The target is a protein from Fannyhessea vaginae annotated as containing a type I restriction enzyme endonuclease domain, and the sequence used here may be just one domain of it.

Target sequence: MNLMDLMNLANQMSHEEQRYVLEGFTSDEELSLYDMLFRDNLSKADIKKLKEVVVTLLQKIKNKISEFNHWTDKQQTKASIDNLIRDTLWTELPKCCDEDSISMCRQQIYGYVYTRYRAVA

The site is mostly helical. It includes a largely nonpolar stretch near the N-terminus, a loop just beyond that, and a later helix bearing charged and polar side chains. Facing it is a helical minibinder of 88 residues.

Starting binder: SSAPAREVRQLLIDLLADLEEIEKKLKGKVSDEKVLFVKNLAIHKVKIKSVEIYKSASKKERQEILDNAAPLEKYEPVAEIVRVLKLQ

Backbone model:
Amino acid sequence: MNLMDLMNLANQMSHEEQRYVLEGFTSDEELSLYDMLFRDNLSKADIKKLKEVVVTLLQKIKNKISEFNHWTDKQQTKASIDNLIRDTLWTELPKCCDEDSISMCRQQIYGYVYTRYRAVA
Amino acid sequence: SSAPAREVRQLLIDLLADLEEIEKKLKGKVSDEKVLFVKNLAIHKVKIKSVEIYKSASKKERQEILDNAAPLEKYEPVAEIVRVLKLQ
Repeated sequence: MNLMDLMNLANQMSHEEQRYVLEGFTSDEELSLYDMLFRDNLSKADIKKLKEVVVTLLQKIKNKISEFNHWTDKQQTKASIDNLIRDTLWTELPKCCDEDSISMCRQQIYGYVYTRYRAVA
Repeated sequence: SSAPAREVRQLLIDLLADLEEIEKKLKGKVSDEKVLFVKNLAIHKVKIKSVEIYKSASKKERQEILDNAAPLEKYEPVAEIVRVLKLQ
């Protein structure tokens, strides 16, 4: 890997782009989900688990959407995505997250996914 | 070992050498924050490439990638990349 090329790339990146790299994510989508789920009361171990949940959740969502044609056109396919989000959050989030927080995060994540991936074939 | 397993292992070895070179050549010449970010950017690029190879690999080859990387996991950058591969 060329050090000068790496320095040039580093100098060109926006603060937002730098942020997902520093958090250890591979994309801004992962960072966006993380920000919706992050809470100030999380332990270091809980933060590590949260990051893993974010990566797997986004992967699951993309895979499920790829199974459908225009997933936003049918209530049943939209519900499938919404339920995938709920089920993943309920089963995998750190136990310090309460039911009301999970419901709010589900709604935020669904809205983000709807807007970001509505045009994906 | 398979070609994907050898390629990923070499990426990890090269990354460790690159991180030492970044520290050596940039420390004291740019801010500590810039040194840290350039190191994380190097890790990020190897992570992306390793994920690409891993996802294209067969189930047997994926296991060989992980087995060949295991001795290098004592280095935190490698442990982080292996952790990401296991989530795929």

Every structure and outcome here comes from a computer model, and none has been tested in the lab. Each step mutates the parent sequence, meaning the best design so far, and is judged against it.

What happens if the binder takes K34A and L87K together? K34, on its second helix, hydrogen bonds to target N11, while L87, on its fourth, rests against target V55 and T56.

Prediction: The pair is expected to hurt badly, and the model cannot place the binder with confidence. Losing a hydrogen bond could be responsible, as could putting a charge where leucine covered a valine. This step cannot separate the two.

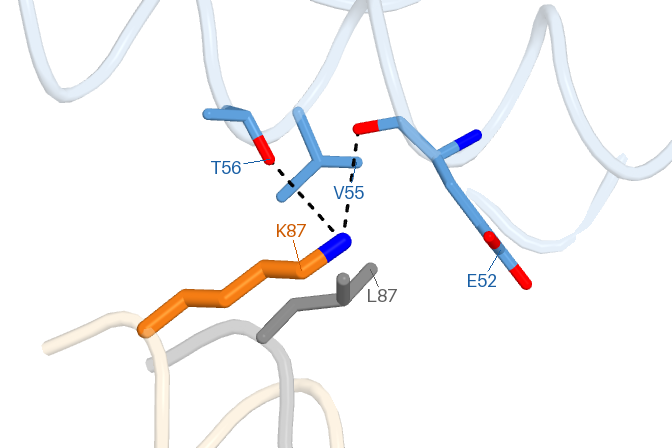
L87K beside target E52, V55 and T56, with the old side chain in gray, the new one in orange and target residues in blue. Throughout, dashed lines are the polar contacts of just the one model drawn; a bond that most other predictions lack is treated as absent in the text.

How does the binder respond to K47R with R83K? K47, on the second helix, touches target T26. R83, on the fourth, sits near the like charge of target K48.

Prediction: Predicted binding is sharply reduced, and no reliable pose emerges. Both swaps preserve charge, so the reach or hydrogen bonding geometry of these side chains may matter, though we cannot tell at which position.

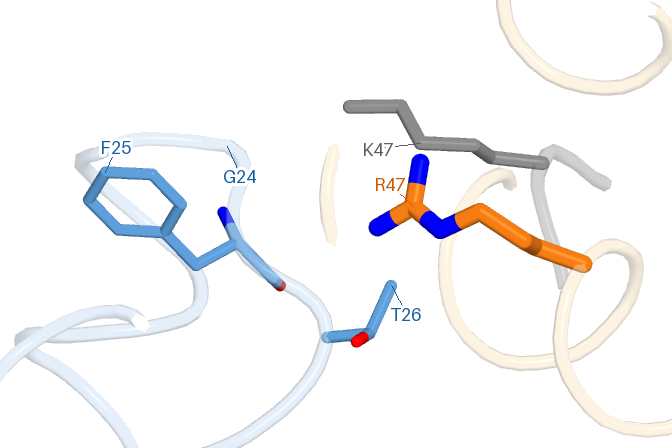
K47R with target G24, F25 and T26.

What about K34M alone, which replaces the binder's hydrogen bonding partner for target N11?

Prediction: Predicted binding is essentially unchanged. The methionine lies against target M7, apparently trading a polar contact for a comparable nonpolar one. The bond to N11 seems dispensable, and the starting design remains the parent sequence.

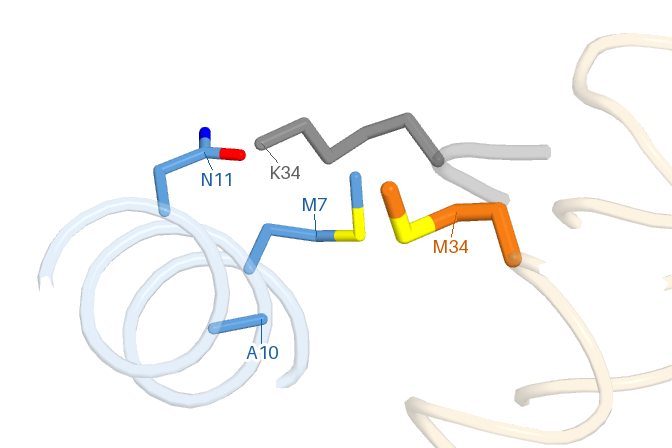
K34M near target M7, A10 and N11.

What does L87F do, putting an aromatic ring where the binder's leucine meets target V55 and T56?

Prediction: This mutation is computed to be highly unfavorable, leaving the binding pose uncertain. Phenylalanine is nonpolar too, so the likely problem is size or shape. A sensitive position 87 could also account for the loss seen with K34A and L87K.

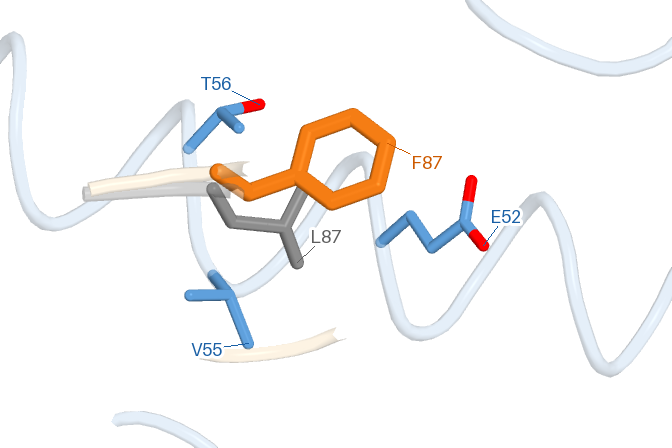
L87F near target E52, V55 and T56, with the variant laid onto the earlier design's pose.

Does H44M make a difference? The histidine sits on the binder's second helix and touches T26 in the target's loop.

Prediction: Predicted affinity is much higher, and H44M enters the parent sequence. The methionine keeps the T26 contact and also reaches target V21. A nonpolar chain plausibly suits the valine and the threonine's methyl group better than a polar ring does.

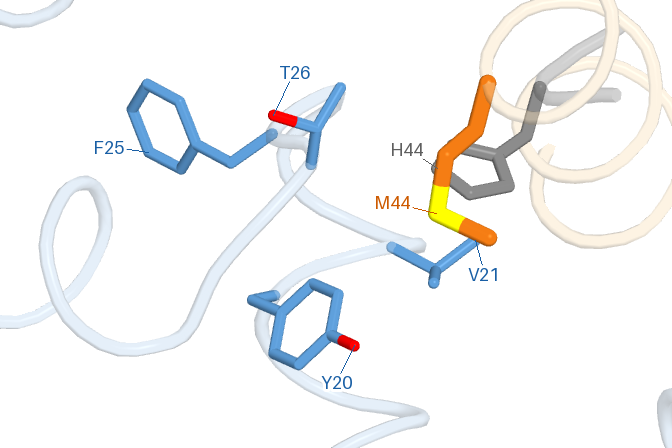
H44M with target Y20, V21, F25 and T26.

What comes of V38I, which adds one carbon to a second-helix residue lying against target L6?

Prediction: Little difference in binding is expected, and the mutation is not kept. Isoleucine touches target M7 as well as L6, but binder K34 loses the contact it has with M7 in the parent sequence. One contact may simply replace the other.

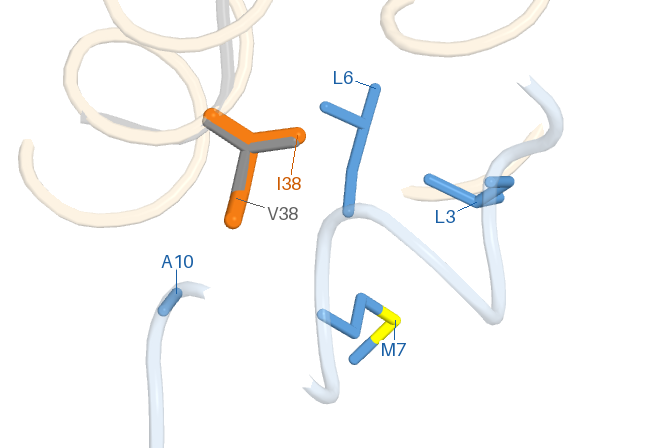
V38I among target L3, L6, M7 and A10.

How do E76R and R83K fare on the binder's fourth helix? In the current parent sequence, E76 forms a salt bridge with target K48 and lies near target E52. R83 leans on E52 and forms a salt bridge with it, while also sitting close to K48.

Prediction: Together they are computed to be strongly unfavorable. R76 now puts a positive charge near K48, and K83 keeps the salt bridge to E52 but loses the packing. Turning attraction into repulsion is a plausible cause, although R83K has now appeared in two damaging pairs and may share the blame.

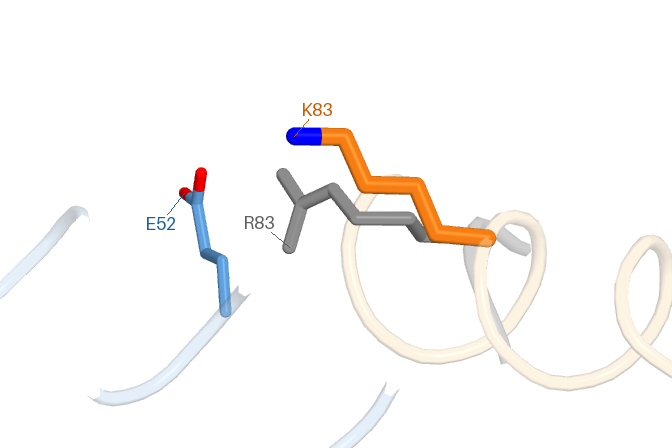
R83K next to target E52.

What if V38M is combined with L41K? Binder V38 contacts target L6, and L41, a turn further along the helix, nestles among target L6, L9, A10, M13 and V21.

Prediction: Predicted affinity is far lower. M38 reaches L6 and M7, but K41 retains only L9 and M13. Other contacts also vanish: binder K34 with target M7, binder L36 with target L22, and binder A42 with target L6. Burying a charge in this oily patch is the likeliest cost, though neither mutation is tested alone.

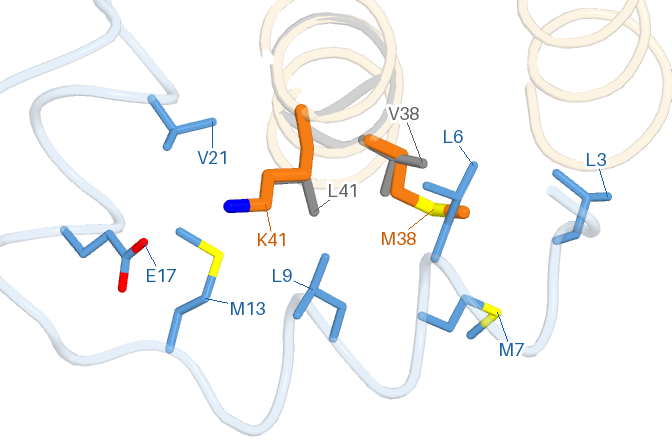
L41K and V38M with target L3, L6, M7, L9, M13, E17 and V21.

Does K49R matter? This lysine on the binder's second helix has no consistent contact with the target.

Prediction: Predicted binding stays about where it was. Arginine finds no lasting partner either, as might be expected for a conservative swap outside the contact surface.

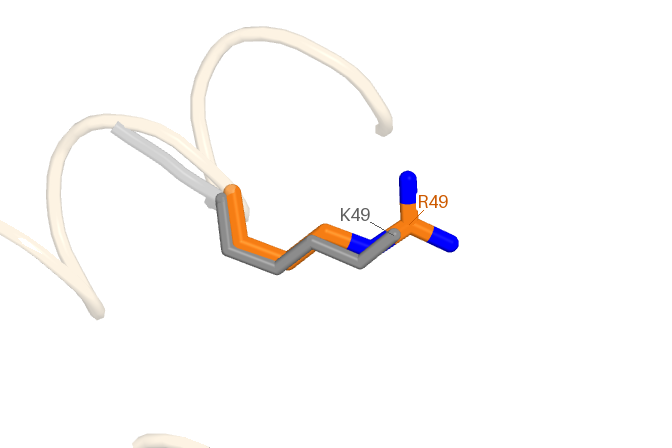
K49R, with no target residue close enough to be drawn.

What follows from M44L, given that the binder's methionine spans target V21 and T26?

Prediction: The swap is computed to be roughly neutral, so methionine stays. Leucine touches T26 but not V21. That refines our reading of H44M: the gain probably owes more to replacing histidine with a nonpolar side chain than to reaching V21.

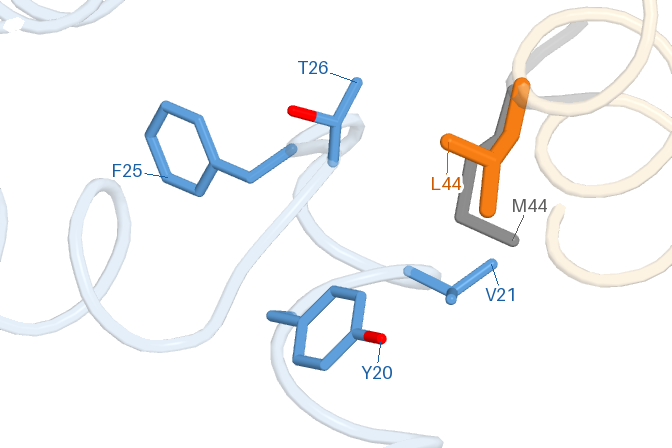
M44L with target Y20, V21, F25 and T26.

What happens when V38I is paired with L19E? Binder V38 rests against target L6, while L19, on the first helix, makes no lasting contact with the target.

Prediction: The pair is expected to help, and both mutations join H44M in the parent sequence. As before, I38 touches L6 and M7 while binder K34 lets go of M7. E19 has no steady partner on the target. Since V38I alone was neutral in the same parent sequence, the gain seems to need L19E, by itself or in combination. The contacts do not explain why.

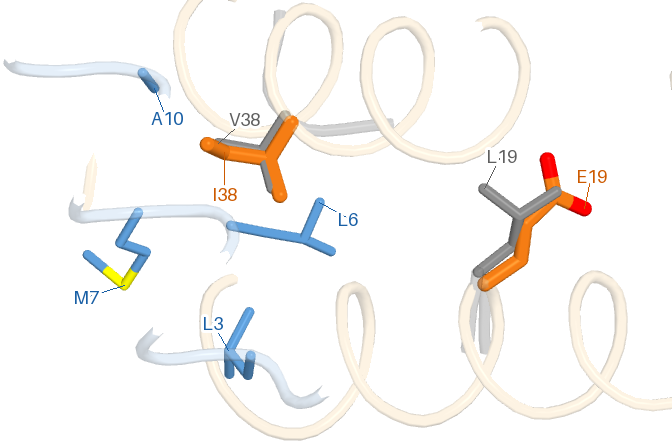
V38I and L19E, with target L3, L6, M7 and A10.

What is the effect of R83N? The binder's arginine lies along target E52 and pairs with its charge, with target K48 nearby.

Prediction: Predicted binding is greatly reduced. Asparagine only grazes K48, and the interface rearranges. Binder K47 gains a hydrogen bond to the backbone of target G24, and binder I48 and L87 pick up target T26 and E52, respectively. Meanwhile binder E33 loses target L22, binder I38 loses target M7, and binder N40 loses its hydrogen bond to the target's V21 backbone. A short, neutral side chain presumably cannot replace arginine's hold on E52, and relief from the like charge of K48 does not compensate.

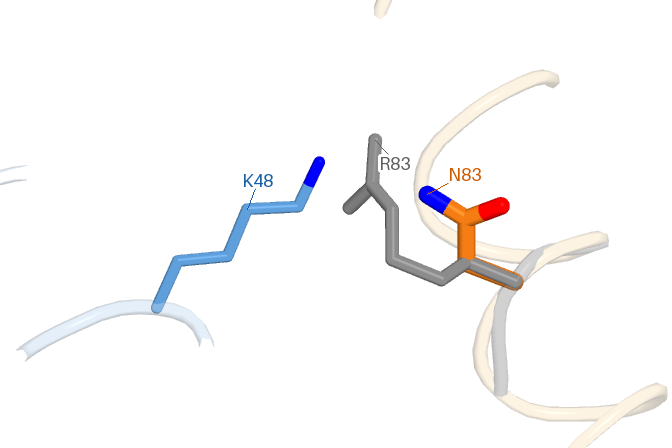
R83N near target K48, with the old binder laid onto the new pose.

How does F37L play out? This ring on the binder's second helix contacts target A10, M13, Q18, V21 and L22.

Prediction: Predicted binding is improved, and F37L is carried forward. Leucine keeps those neighbors except A10, while binder I38 loses target M7 and binder L41 loses target V21. The contacts alone do not account for a gain, but a smaller aliphatic side chain may settle into this spot more comfortably than a rigid ring.

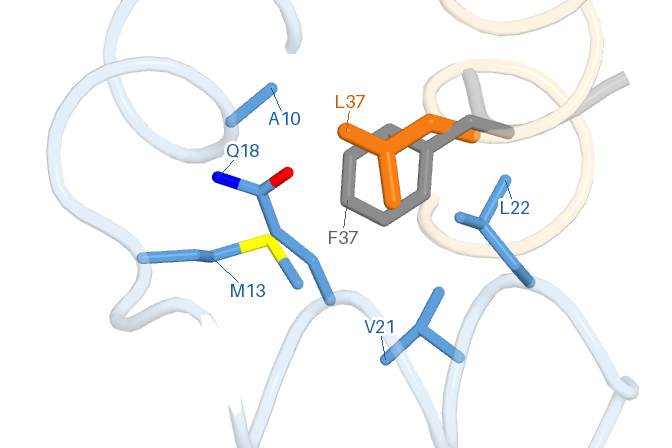
F37L among target A10, M13, Q18, V21 and L22.

What about L41I, which moves the branch point of a binder side chain surrounded by target L6, L9, A10 and M13?

Prediction: Predicted affinity barely moves, and the parent sequence keeps leucine. Isoleucine holds on to L9, A10 and M13 but not L6, and binder L37 slips away from M13. The patch appears to tolerate a change of shape when the side chain stays nonpolar and similar in size.

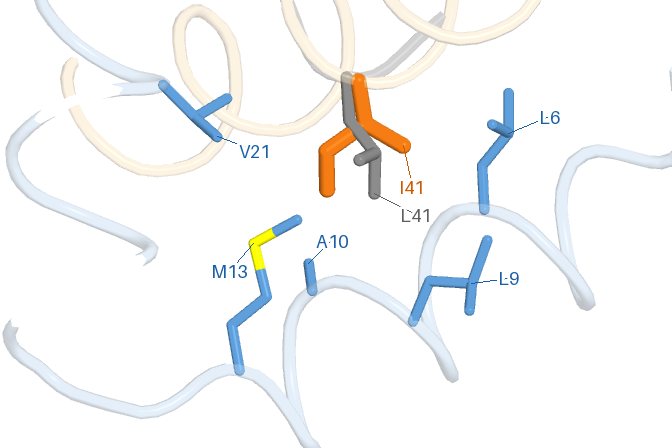
L41I with target L6, L9, A10, M13 and V21.

What do L37Y and L87Y do together? Binder L37 contacts target M13, Q18, V21 and L22. Binder L87 lies against target V55, T56 and Q59, and its backbone hydrogen bonds to target N63.

Prediction: The two tyrosines are expected to hurt considerably. Y37 trades M13 for A10 and hydrogen bonds to the A10 backbone, while binder L41 regains target V21. Y87 keeps the N63 bond but shifts from V55 toward target K60. Either mutation could be responsible, since leucine has already outperformed phenylalanine at both positions. Aromatic bulk may be a poor fit in both places.

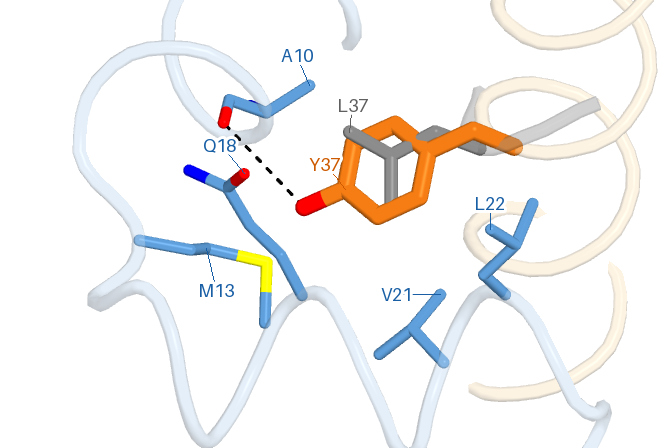
L37Y among target A10, M13, Q18, V21 and L22.

How does the design take K45S, which shortens a second-helix side chain that lies across target M1 and L9?

Prediction: No real change in binding is expected, and the mutation is left behind. Serine only brushes M1. Binder I38 regains target M7, binder L41 exchanges target L6 for V21, and binder M44 loses V21. The lysine's contacts seem to be either minor or offset by these adjustments.

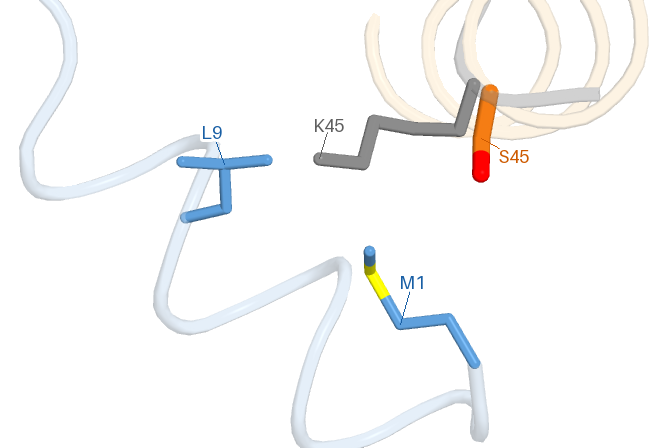
K45S near target M1 and L9.

What does I22Y bring to the binder's first helix, where isoleucine lightly touches target L3 and L6?

Prediction: Predicted binding is about the same, so the parent sequence stands. Tyrosine makes fuller contact with L3 and L6 and hydrogen bonds to the backbone of target M1, and binder I38 picks up target M7. However, binder L26, L37 and A42 lose target M7, M13 and L6, respectively. The gains and losses may cancel.

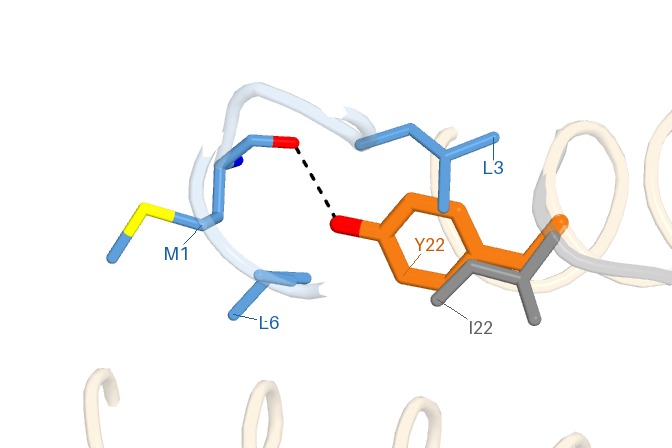
I22Y with target M1, L3 and L6.

The best design overall carries L19E, F37L, V38I and H44M. Its predicted binding is much better than that of the starting design, and its interface is modelled with confidence.

Final binder: SSAPAREVRQLLIDLLADEEEIEKKLKGKVSDEKVLLIKNLAIMKVKIKSVEIYKSASKKERQEILDNAAPLEKYEPVAEIVRVLKLQ

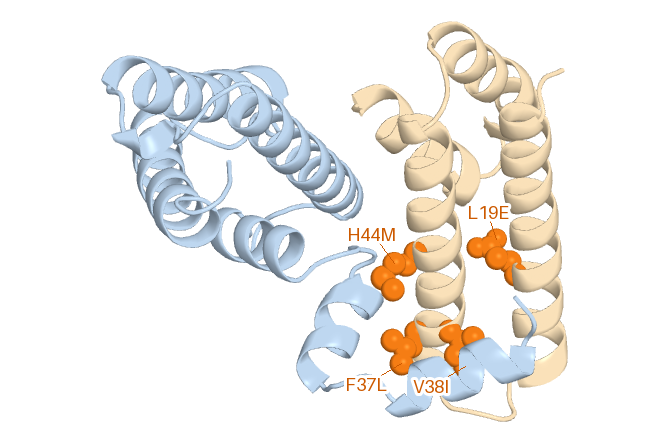
The final complex, with the target in pale blue, the binder in pale orange and side chains that differ from the start as orange spheres.

For this target, the predictions favor aliphatic side chains along the binder's second helix. That means leucine at 37 against target M13, Q18, V21 and L22, leucine or isoleucine at 41 against target L9, A10 and M13, and methionine or leucine at 44 against target T26. Valine or isoleucine at 38 covers target L6, and glutamate at 19 is favored alongside I38 for reasons the contacts leave open. Binder positions 22, 34, 45 and 49 tolerate the single mutations tried.

On the fourth helix, the predictions favor arginine at 83 to pair with target E52 and leucine at 87 against target V55, T56 and Q59. Binder E76 also looks worth keeping for its salt bridge to target K48.

The clearest things to avoid in the binder are histidine at 44, asparagine at 83 and phenylalanine at 37 or 87. Lysine at 41, 83 or 87, arginine at 47 or 76, and tyrosine at 37 or 87 also deserve caution, though the evidence against them comes only from paired mutations.